User: The target is kinesin light chain from Bdelloidea, possibly a single domain of it, and the binder is a 63-residue minibinder.

Target: MGDDSKALEFYQKALKIDEISQPSTHPDLATSYNNIGDVYNSMGDYSKALEFHQKALKIRENALPPNHHDFAQSYNNIGMVYSGKGDYSKALSFLEKALVIFQKSLAPNHLHIKMVTNSIDDVKKKM

Starting binder: MDRRRRLLRFLYNAEDQALRPFLRYQYHSVDEEIAKEVQKEYDEFFKDFREFIKELQEEEEKQ

Co-folded model of the target and the binder:
């Protein structure tokens, strides 16, 4: 129980270092927000998880071209939070967006395509 | 999911996140005042991180 809180403390310290050293629009900050979102999702705090994953997505939208695979990573992460919440309809919507982008940007047998496809299958079984 | 494996993954990802800006400023030298502040915060992070990893390893050895 407290172990995830300790990870969050380290991520918050790392975020402070990022914020000191680079502008608020830098892609590394998107990675930092994404990591914090993953910890909140693991803790079951889906509201905070979505908040931080959307912060990461917003930075990526302003900094990256439309088919960059980091967009797909953000959509995948948001989809996984909705799956954790039990909102399988929204989860599927976001995971399918991620899959489309990964297919445009990665080789067909890439690990990320396999992972998101498995996640889509898992969500569909729960629907 | 193995709760310990998840925690270790999170912890090492946090270390990587802290390491990137530290290495950037150590090798690129764009602003000495920012570099000193980054160094200070990284040193505190790394000290706390090593102590916590050691505690986890000692707990594992007792199991």
């Amino acid at each position: 129980m407290g172990d995830d809180s300790k990870a969050l403390e380290f991520y918050q310290k790392a975020l402070k270092i990022d914020e000191i050293s680079q502008p608020s629009t830098h892609p590394d900050l998107a990675t930092s927000y994404n990591n914090i979102g993953d910890v909140y999702n693991s803790m079951g705090d889906y509201s905070k998880a979505l908040e931080f994953h959307q912060k990461a997505l917003k930075i990526r939208e302003n900094a990256l071209p439309p088919n960059h695979h980091d967009f797909a990573q953000s959509y995948n992460n948001i989809g996984m939070v909705y799956s954790g919440k039990g909102d399988y309809s929204k989860a599927l919507s976001f995971l399918e967006k991620a899959l489309v982008i990964f297919q445009k940007s990665l080789a067909p047998n890439h690990l990320h395509i396999k992972m998101v496809t498995n996640s889509i299958d898992d969500v569909k079984k729960k629907m | 999911m193995d709760r310990r494996r998840r925690l270790l993954r999170f912890l090492y990802n946090a270390e990587d996140q802290a390491l990137r800006p530290f290495l950037r400023y150590q090798y690129h030298s764009v602003d000495e005042e920012i570099a000193k502040e980054v160094q200070k915060e990284y040193d505190e992070f790394f000290k706390d991180f090593r102590e916590f990893i050691k505690e986890l390893q000692e707990e594992e050895e007792k199991q």

How does this design sit?

Model: Every structure and binding outcome here is a computed prediction, with nothing measured. The binder lays two helices against the target's N-terminal region. On the first, binder Phe10 packs among target Ala7, Tyr11, Asp38, Val39 and Ser42, while binder Ala14 and Ala18 face target Phe10, Tyr11 and Ala14. On the second, binder Phe45, Phe49 and Phe52 gather around target Phe10. Binder Arg6, Arg24, Glu41 and Asp48 form salt bridges with target Asp4, Asp28, Lys16 and Lys13, respectively.

Each step makes substitutions in the best binder so far, the template, and is compared with it.

User: Judge the Glu41Leu variant: does binding drop?

Model: No, predicted binding holds steady, so the template stays. Leucine keeps the second helix's packing on target Lys16 and Ile17 but gives up the salt bridge to Lys16, which appears dispensable.

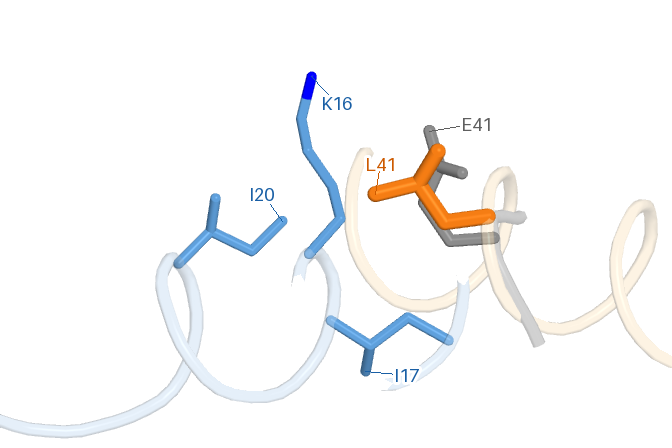
Glu41Leu beside target Lys16, Ile17 and Ile20, with the old side chain gray, the new one orange and target residues blue. These views use one predicted model apiece and draw its polar contacts as dashes; the text follows the consensus of the predictions, so the two can differ.

User: Does Ala14Tyr retain less affinity than the template?

Model: Yes, far less is predicted, and it is discarded. Binder Ala14 lies against target Phe10 and Tyr11, and with tyrosine there, no reliable placement emerges. A space suited to a methyl group probably cannot take a ring.

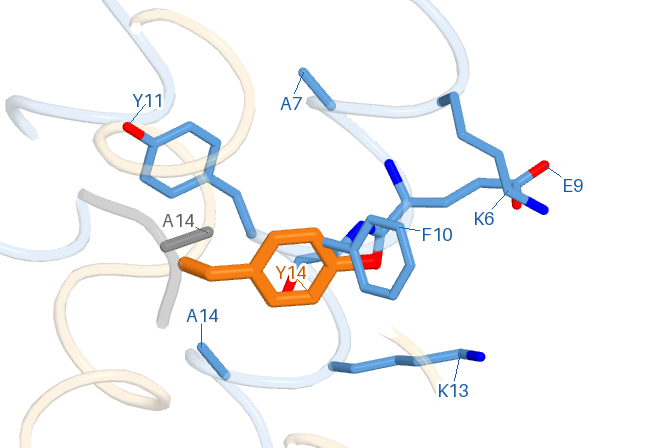
Ala14Tyr laid onto the earlier design's pose, near target Ala7, Phe10, Tyr11 and Ala14.

User: After Tyr25Gln/Glu41Val, does binding go down?

Model: Yes, predicted binding falls sharply, and neither is kept. In the template, binder Tyr25 packs on target Ser21 and hydrogen-bonds to its backbone, while Glu41 pairs with target Lys16. The variant's position is uncertain. Valine's branching is unfavorable in helices, but either substitution could be responsible.

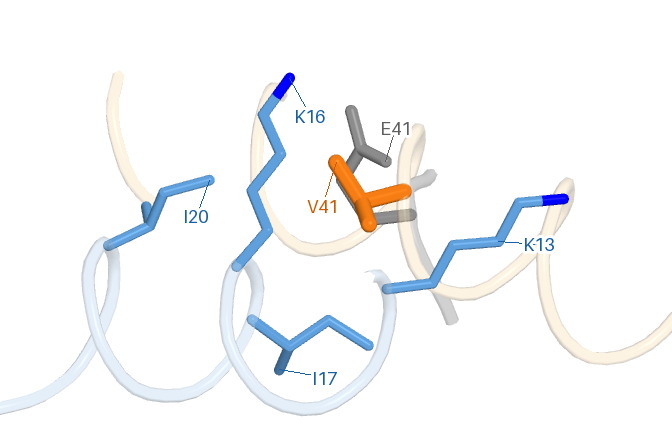
Glu41Val near target Lys13, Lys16, Ile17 and Ile20.

User: Does Phe10Tyr/Ala14Val hurt binding?

Model: Yes, it is predicted to hurt badly, and the template stands. Both positions normally press on target Tyr11, and the variant finds no convincing fit. Valine may crowd the alanine's space, or the new hydroxyl may sit poorly in the pocket around binder position 10.

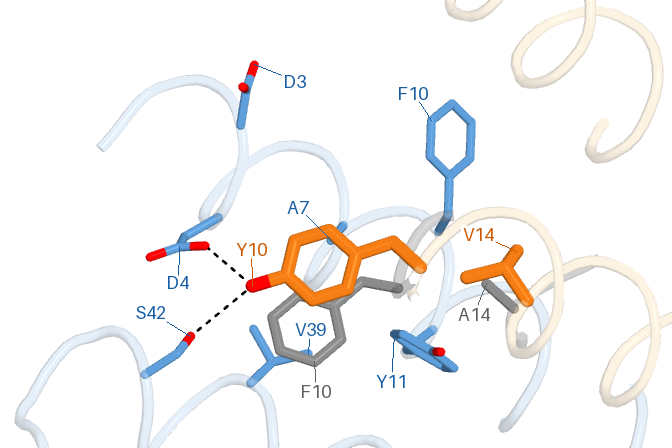
Phe10Tyr/Ala14Val among target Ala7, Phe10, Tyr11, Val39 and Ser42.

User: Summarize the binding consequence of Arg3Lys.

Model: Predicted binding is about the same, so arginine stays. It only grazes target Met1, and lysine carries the same charge with no lasting contact, leaving little to gain or lose.

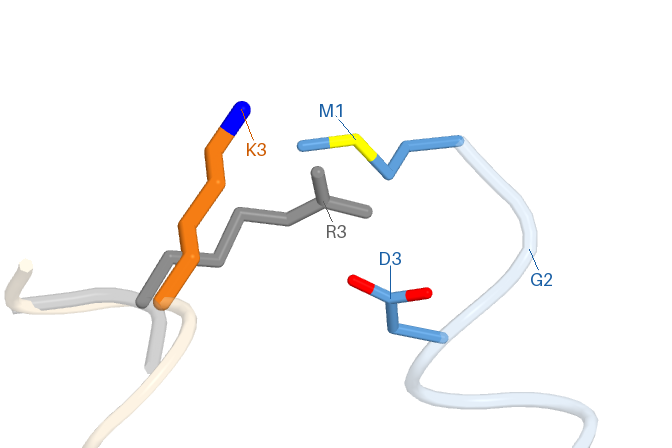
Arg3Lys near target Met1, Gly2 and Asp3.

User: Does Phe10Trp disrupt association with the target?

Model: No, association is predicted to improve, and this becomes the template. Tryptophan keeps the packing on target Ala7, Tyr11, Val39 and Ser42 and the backbone hydrogen bond to Tyr11, trading contact with Asp38 for Asp4. Its broader ring plausibly fills this pocket between target helices more fully.

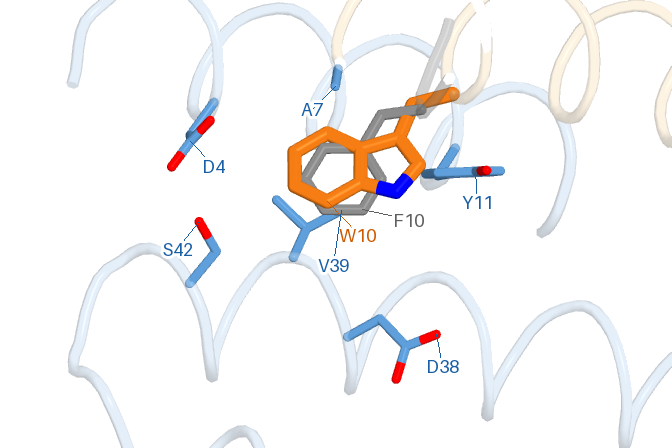
Phe10Trp among target Asp4, Ala7, Tyr11, Asp38, Val39 and Ser42.

User: Judge Pro21Ala/Glu41Leu: does binding drop?

Model: No, predicted binding climbs, and both carry forward. Binder Ala21 touches target Asp18 as well as Ile17, and Leu41 again packs without the salt bridge. Binder Tyr42 also gains contact with target Ile17, though Tyr25 loses its hydrogen bond. Glu41Leu alone was neutral earlier, so the gain may come from removing a helix-straining proline, or from the combination.

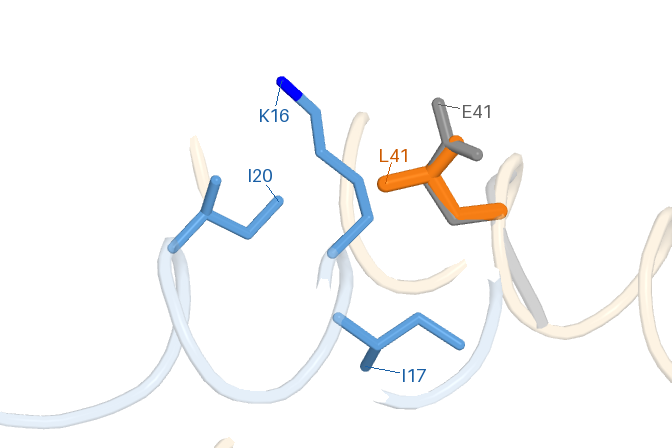
Glu41Leu beside target Lys16, Ile17 and Ile20.

User: Does Glu37Gln retain less affinity than the template?

Model: No, expected affinity is about level, and glutamate stays. Its packing on target Ile20 fades to a light touch with glutamine, suggesting that neither this contact nor the charge matters much.

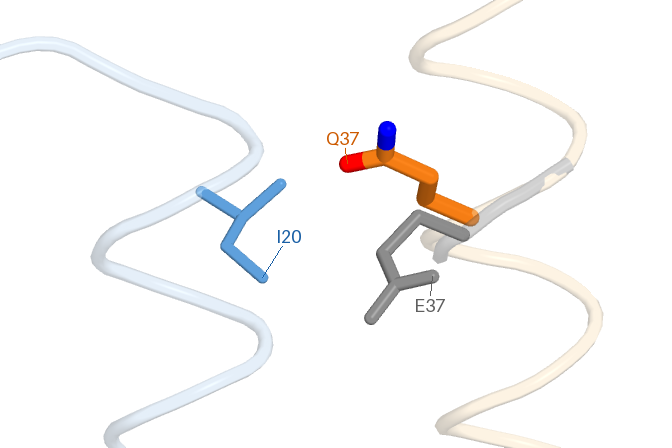
Glu37Gln beside target Ile20.

User: After Leu11Tyr/Phe22Tyr, does binding go down?

Model: No, it goes up in the prediction, and both join the template. Where leucine packed on target Phe10, binder Tyr11 packs on target Lys6 and Ala7 and hydrogen-bonds to the backbone of Asp3. Binder position 22 only brushes target Ile17 with either ring. The contacts point toward position 11, although the pair is not separated and other contacts shift too.

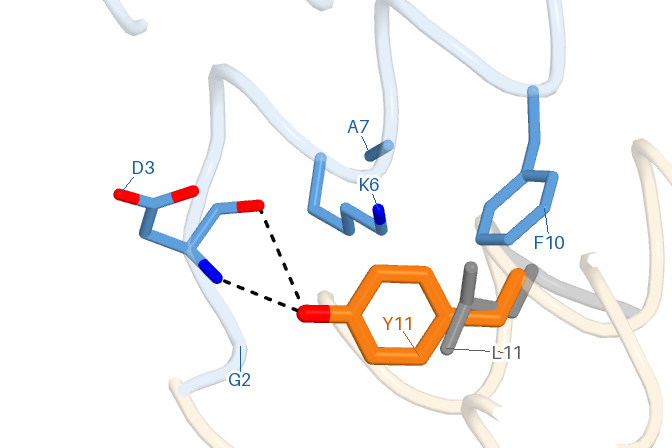
Leu11Tyr near target Asp3, Lys6, Ala7 and Phe10.

User: Does Arg3Lys/Ala18His hurt binding?

Model: Yes, the predicted loss is large, and both are dropped. The variant has no dependable pose. Binder Arg3 is peripheral and tolerated lysine earlier, so suspicion falls on histidine, probably too bulky where binder Ala18 meets target Ala14.

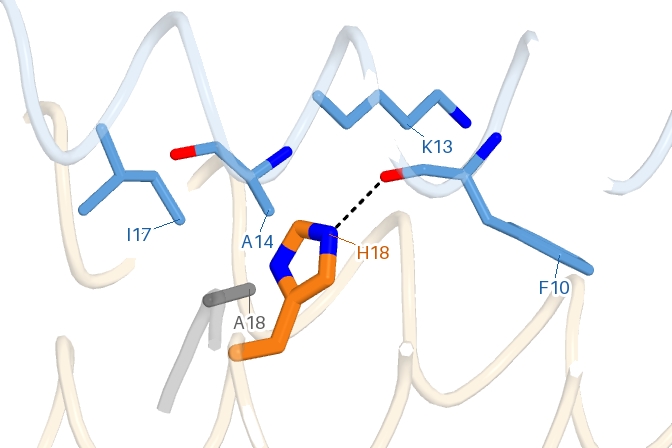
Ala18His near target Phe10, Lys13, Ala14 and Ile17.

User: Summarize the binding consequence of Tyr25Ala.

Model: Predicted binding is enhanced, making this the template. Tyrosine packed on target Ser21, whereas alanine hardly reaches Ser21 or Gln22. Meanwhile, binder Ile34 gains contact with target Ser21, and binder Val38 with target Ile17. Removing the ring may let the second helix settle closer. The earlier variant with glutamine here also changed position 41, so it does not show that tyrosine is needed.

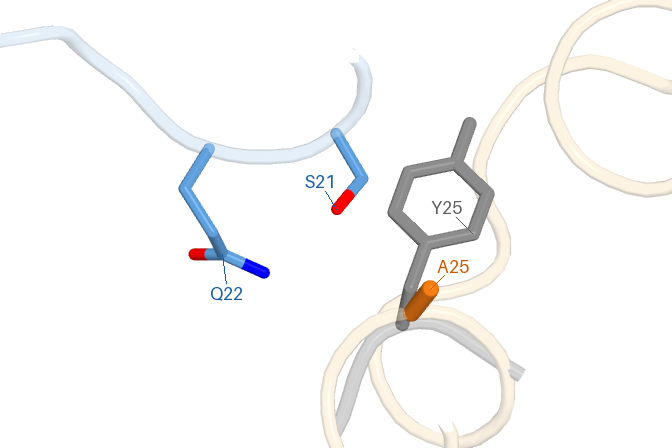
Tyr25Ala beside target Ser21 and Gln22.

User: Does Asn13Ile/Ala14Leu disrupt association?

Model: Yes, predicted association suffers severely, and the template is unchanged. Both original residues pack on target Tyr11, and the variant cannot be placed with confidence. Isoleucine may contribute, but the result again fits a lack of room at binder position 14.

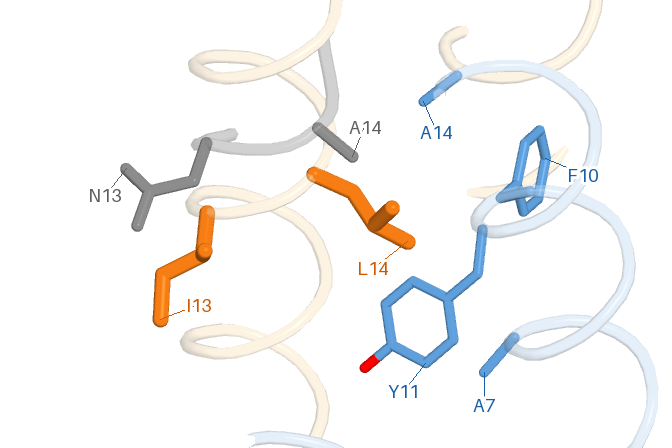
Asn13Ile/Ala14Leu near target Ala7, Phe10, Tyr11 and Ala14.

User: Judge Leu41Asn/Phe45Tyr: does binding drop?

Model: Yes, predicted binding drops steeply, so neither stays. Binder Asn41 adds target Ile20 to its contact with Ile17, and binder Tyr45 reaches target Ala14 and Ile17 besides Phe10 and Lys13. Binder Val38, however, loses target Ile17. Both substitutions bring polar groups against a largely hydrophobic surface, which may cost more in shed water than the added contacts repay.

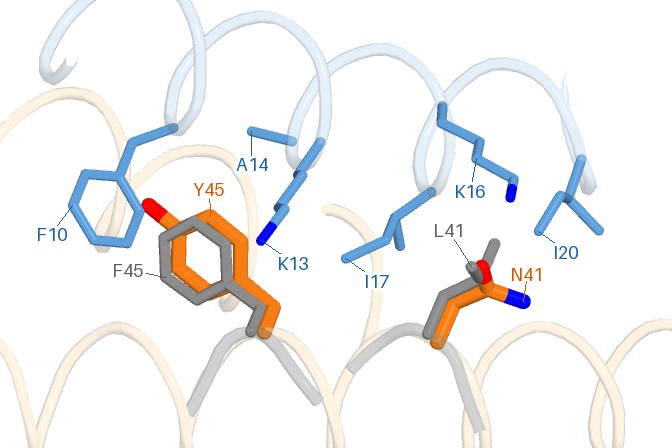
Leu41Asn/Phe45Tyr near target Phe10, Lys13, Ala14, Ile17 and Ile20.

User: Does Glu61Lys retain less affinity than the template?

Model: No, computed affinity is much the same, and it is not adopted. Near the binder's C-terminus, neither side chain keeps contact with the target, which likely explains why reversing the charge matters so little.

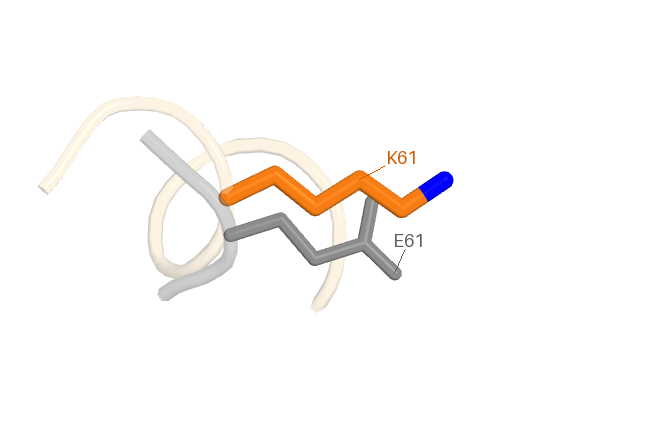
Glu61Lys, with no target residue close enough to draw.

User: After Tyr11His, does binding go down?

Model: Yes, it goes far down in the prediction, and tyrosine stays. Histidine hydrogen-bonds to the backbone of target Ala7 instead of Asp3, and packs on Ala7 and Phe10, leaving Lys6. Binder Arg6 also loses its salt bridge to target Asp4. The shorter, more polar ring apparently cannot span the space as tyrosine does.

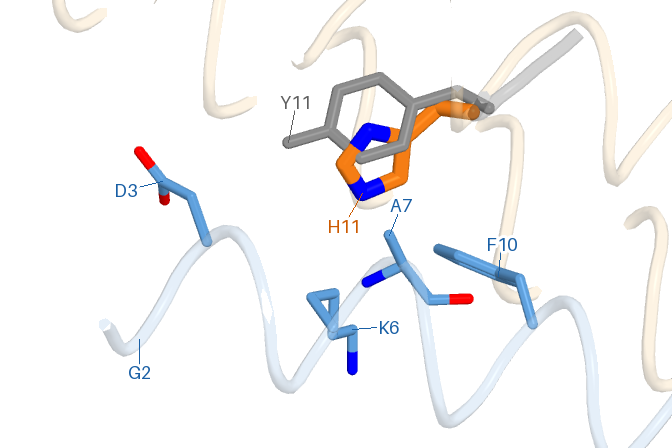
Tyr11His near target Asp3, Lys6, Ala7 and Phe10.

User: Does Tyr11Leu/Asp48Glu hurt binding?

Model: Yes, predicted binding weakens, and both are set aside. Leucine returns to target Phe10, giving up the Asp3 hydrogen bond and the packing on Lys6 and Ala7. Binder Glu48 preserves the salt bridge to target Lys13 and adds contact with target Phe10. Losing tyrosine is the likelier cause, though glutamate is not tested alone.

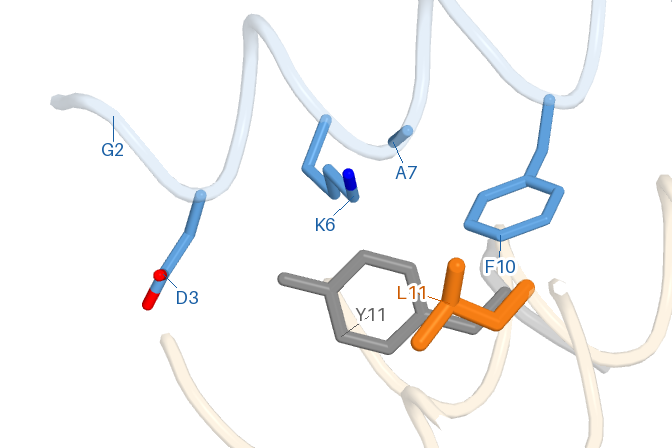
Tyr11Leu near target Asp3, Lys6, Ala7 and Phe10.

User: Summarize the binding consequence of Arg6Tyr/Arg24His.

Model: Predicted binding is reduced, so both arginines stay. Binder Tyr6 has no stable contact to replace the salt bridge to target Asp4. Binder His24 hydrogen-bonds to the backbone of target Ser21 and packs on Gln22, but lacks arginine's bridges to Asp18 and Asp28. These acidic patches seem to favor long, positive side chains, though each substitution's share is unknown.

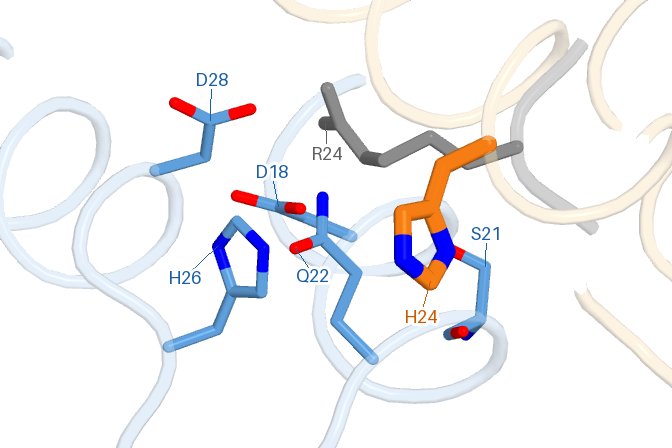
Arg24His near target Asp18, Ser21, Gln22 and Asp28.

User: Does Gln17Met disrupt association?

Model: Yes, association is predicted to weaken, and glutamine stays. Methionine keeps the packing on target Tyr11 and adds Ala14, Asp18 and Ser32, while binder Ile34 loses target Ser21 and binder Tyr42 loses target Ile17. A nonpolar chain may suit Asp18 and Ser32 poorly, or nudge the second helix away, but the contacts do not settle it.

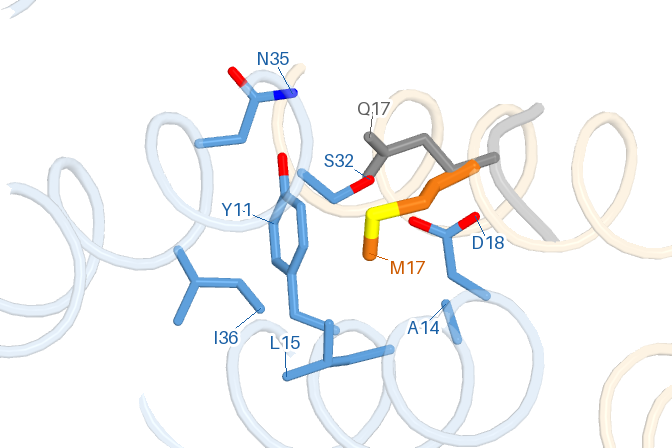
Gln17Met near target Tyr11, Ala14, Asp18 and Ser32.

User: Which design comes out best overall?

Model: The one carrying Phe10Trp/Leu11Tyr/Pro21Ala/Phe22Tyr/Tyr25Ala/Glu41Leu. It is predicted to bind far better than the start, with a confidently modelled interface.

Final binder: MDRRRRLLRWYYNAEDQALRAYLRAQYHSVDEEIAKEVQKLYDEFFKDFREFIKELQEEEEKQ

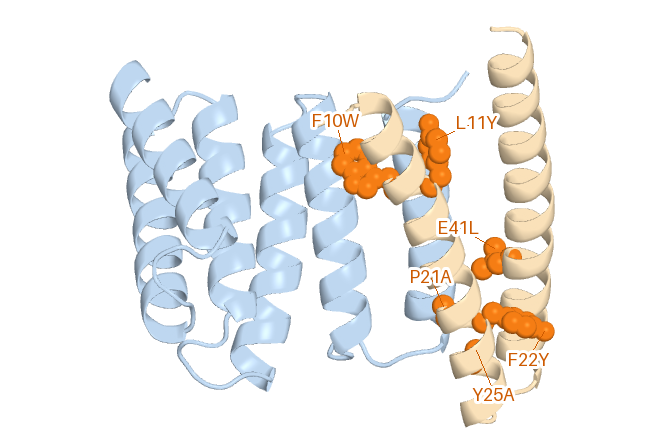
The whole final complex, with the target pale blue, the binder pale orange and side chains that differ from the start as orange spheres.

User: What does this target want from a binder?

Model: The predictions favor large aromatics beside small residues on the binder's first helix. Tryptophan at 10 fills the pocket around target Ala7, Tyr11 and Val39, and tyrosine at 11 reaches the backbone of target Asp3. Alanine suits 14 and 18, where the helix lies close to the target, and also 21 and 25.

On the second helix, the favored design surrounds target Phe10 with binder Phe45, Phe49 and Phe52, and covers target Ile17 with binder Val38, Leu41 and Tyr42. Around this core, binder Arg6 and Arg24 meet target aspartates, and binder Asp48 meets target Lys13. Binder positions 3, 37 and 61 tolerate the changes tried.

The predictions argue against bulk at binder position 14 and probably 18, histidine or probably leucine at 11, methionine at 17, asparagine at 41 together with tyrosine at 45, and replacing Arg6 and Arg24 together. A side chain that touches more of the target is not necessarily favored, and its size and polarity seem to matter more.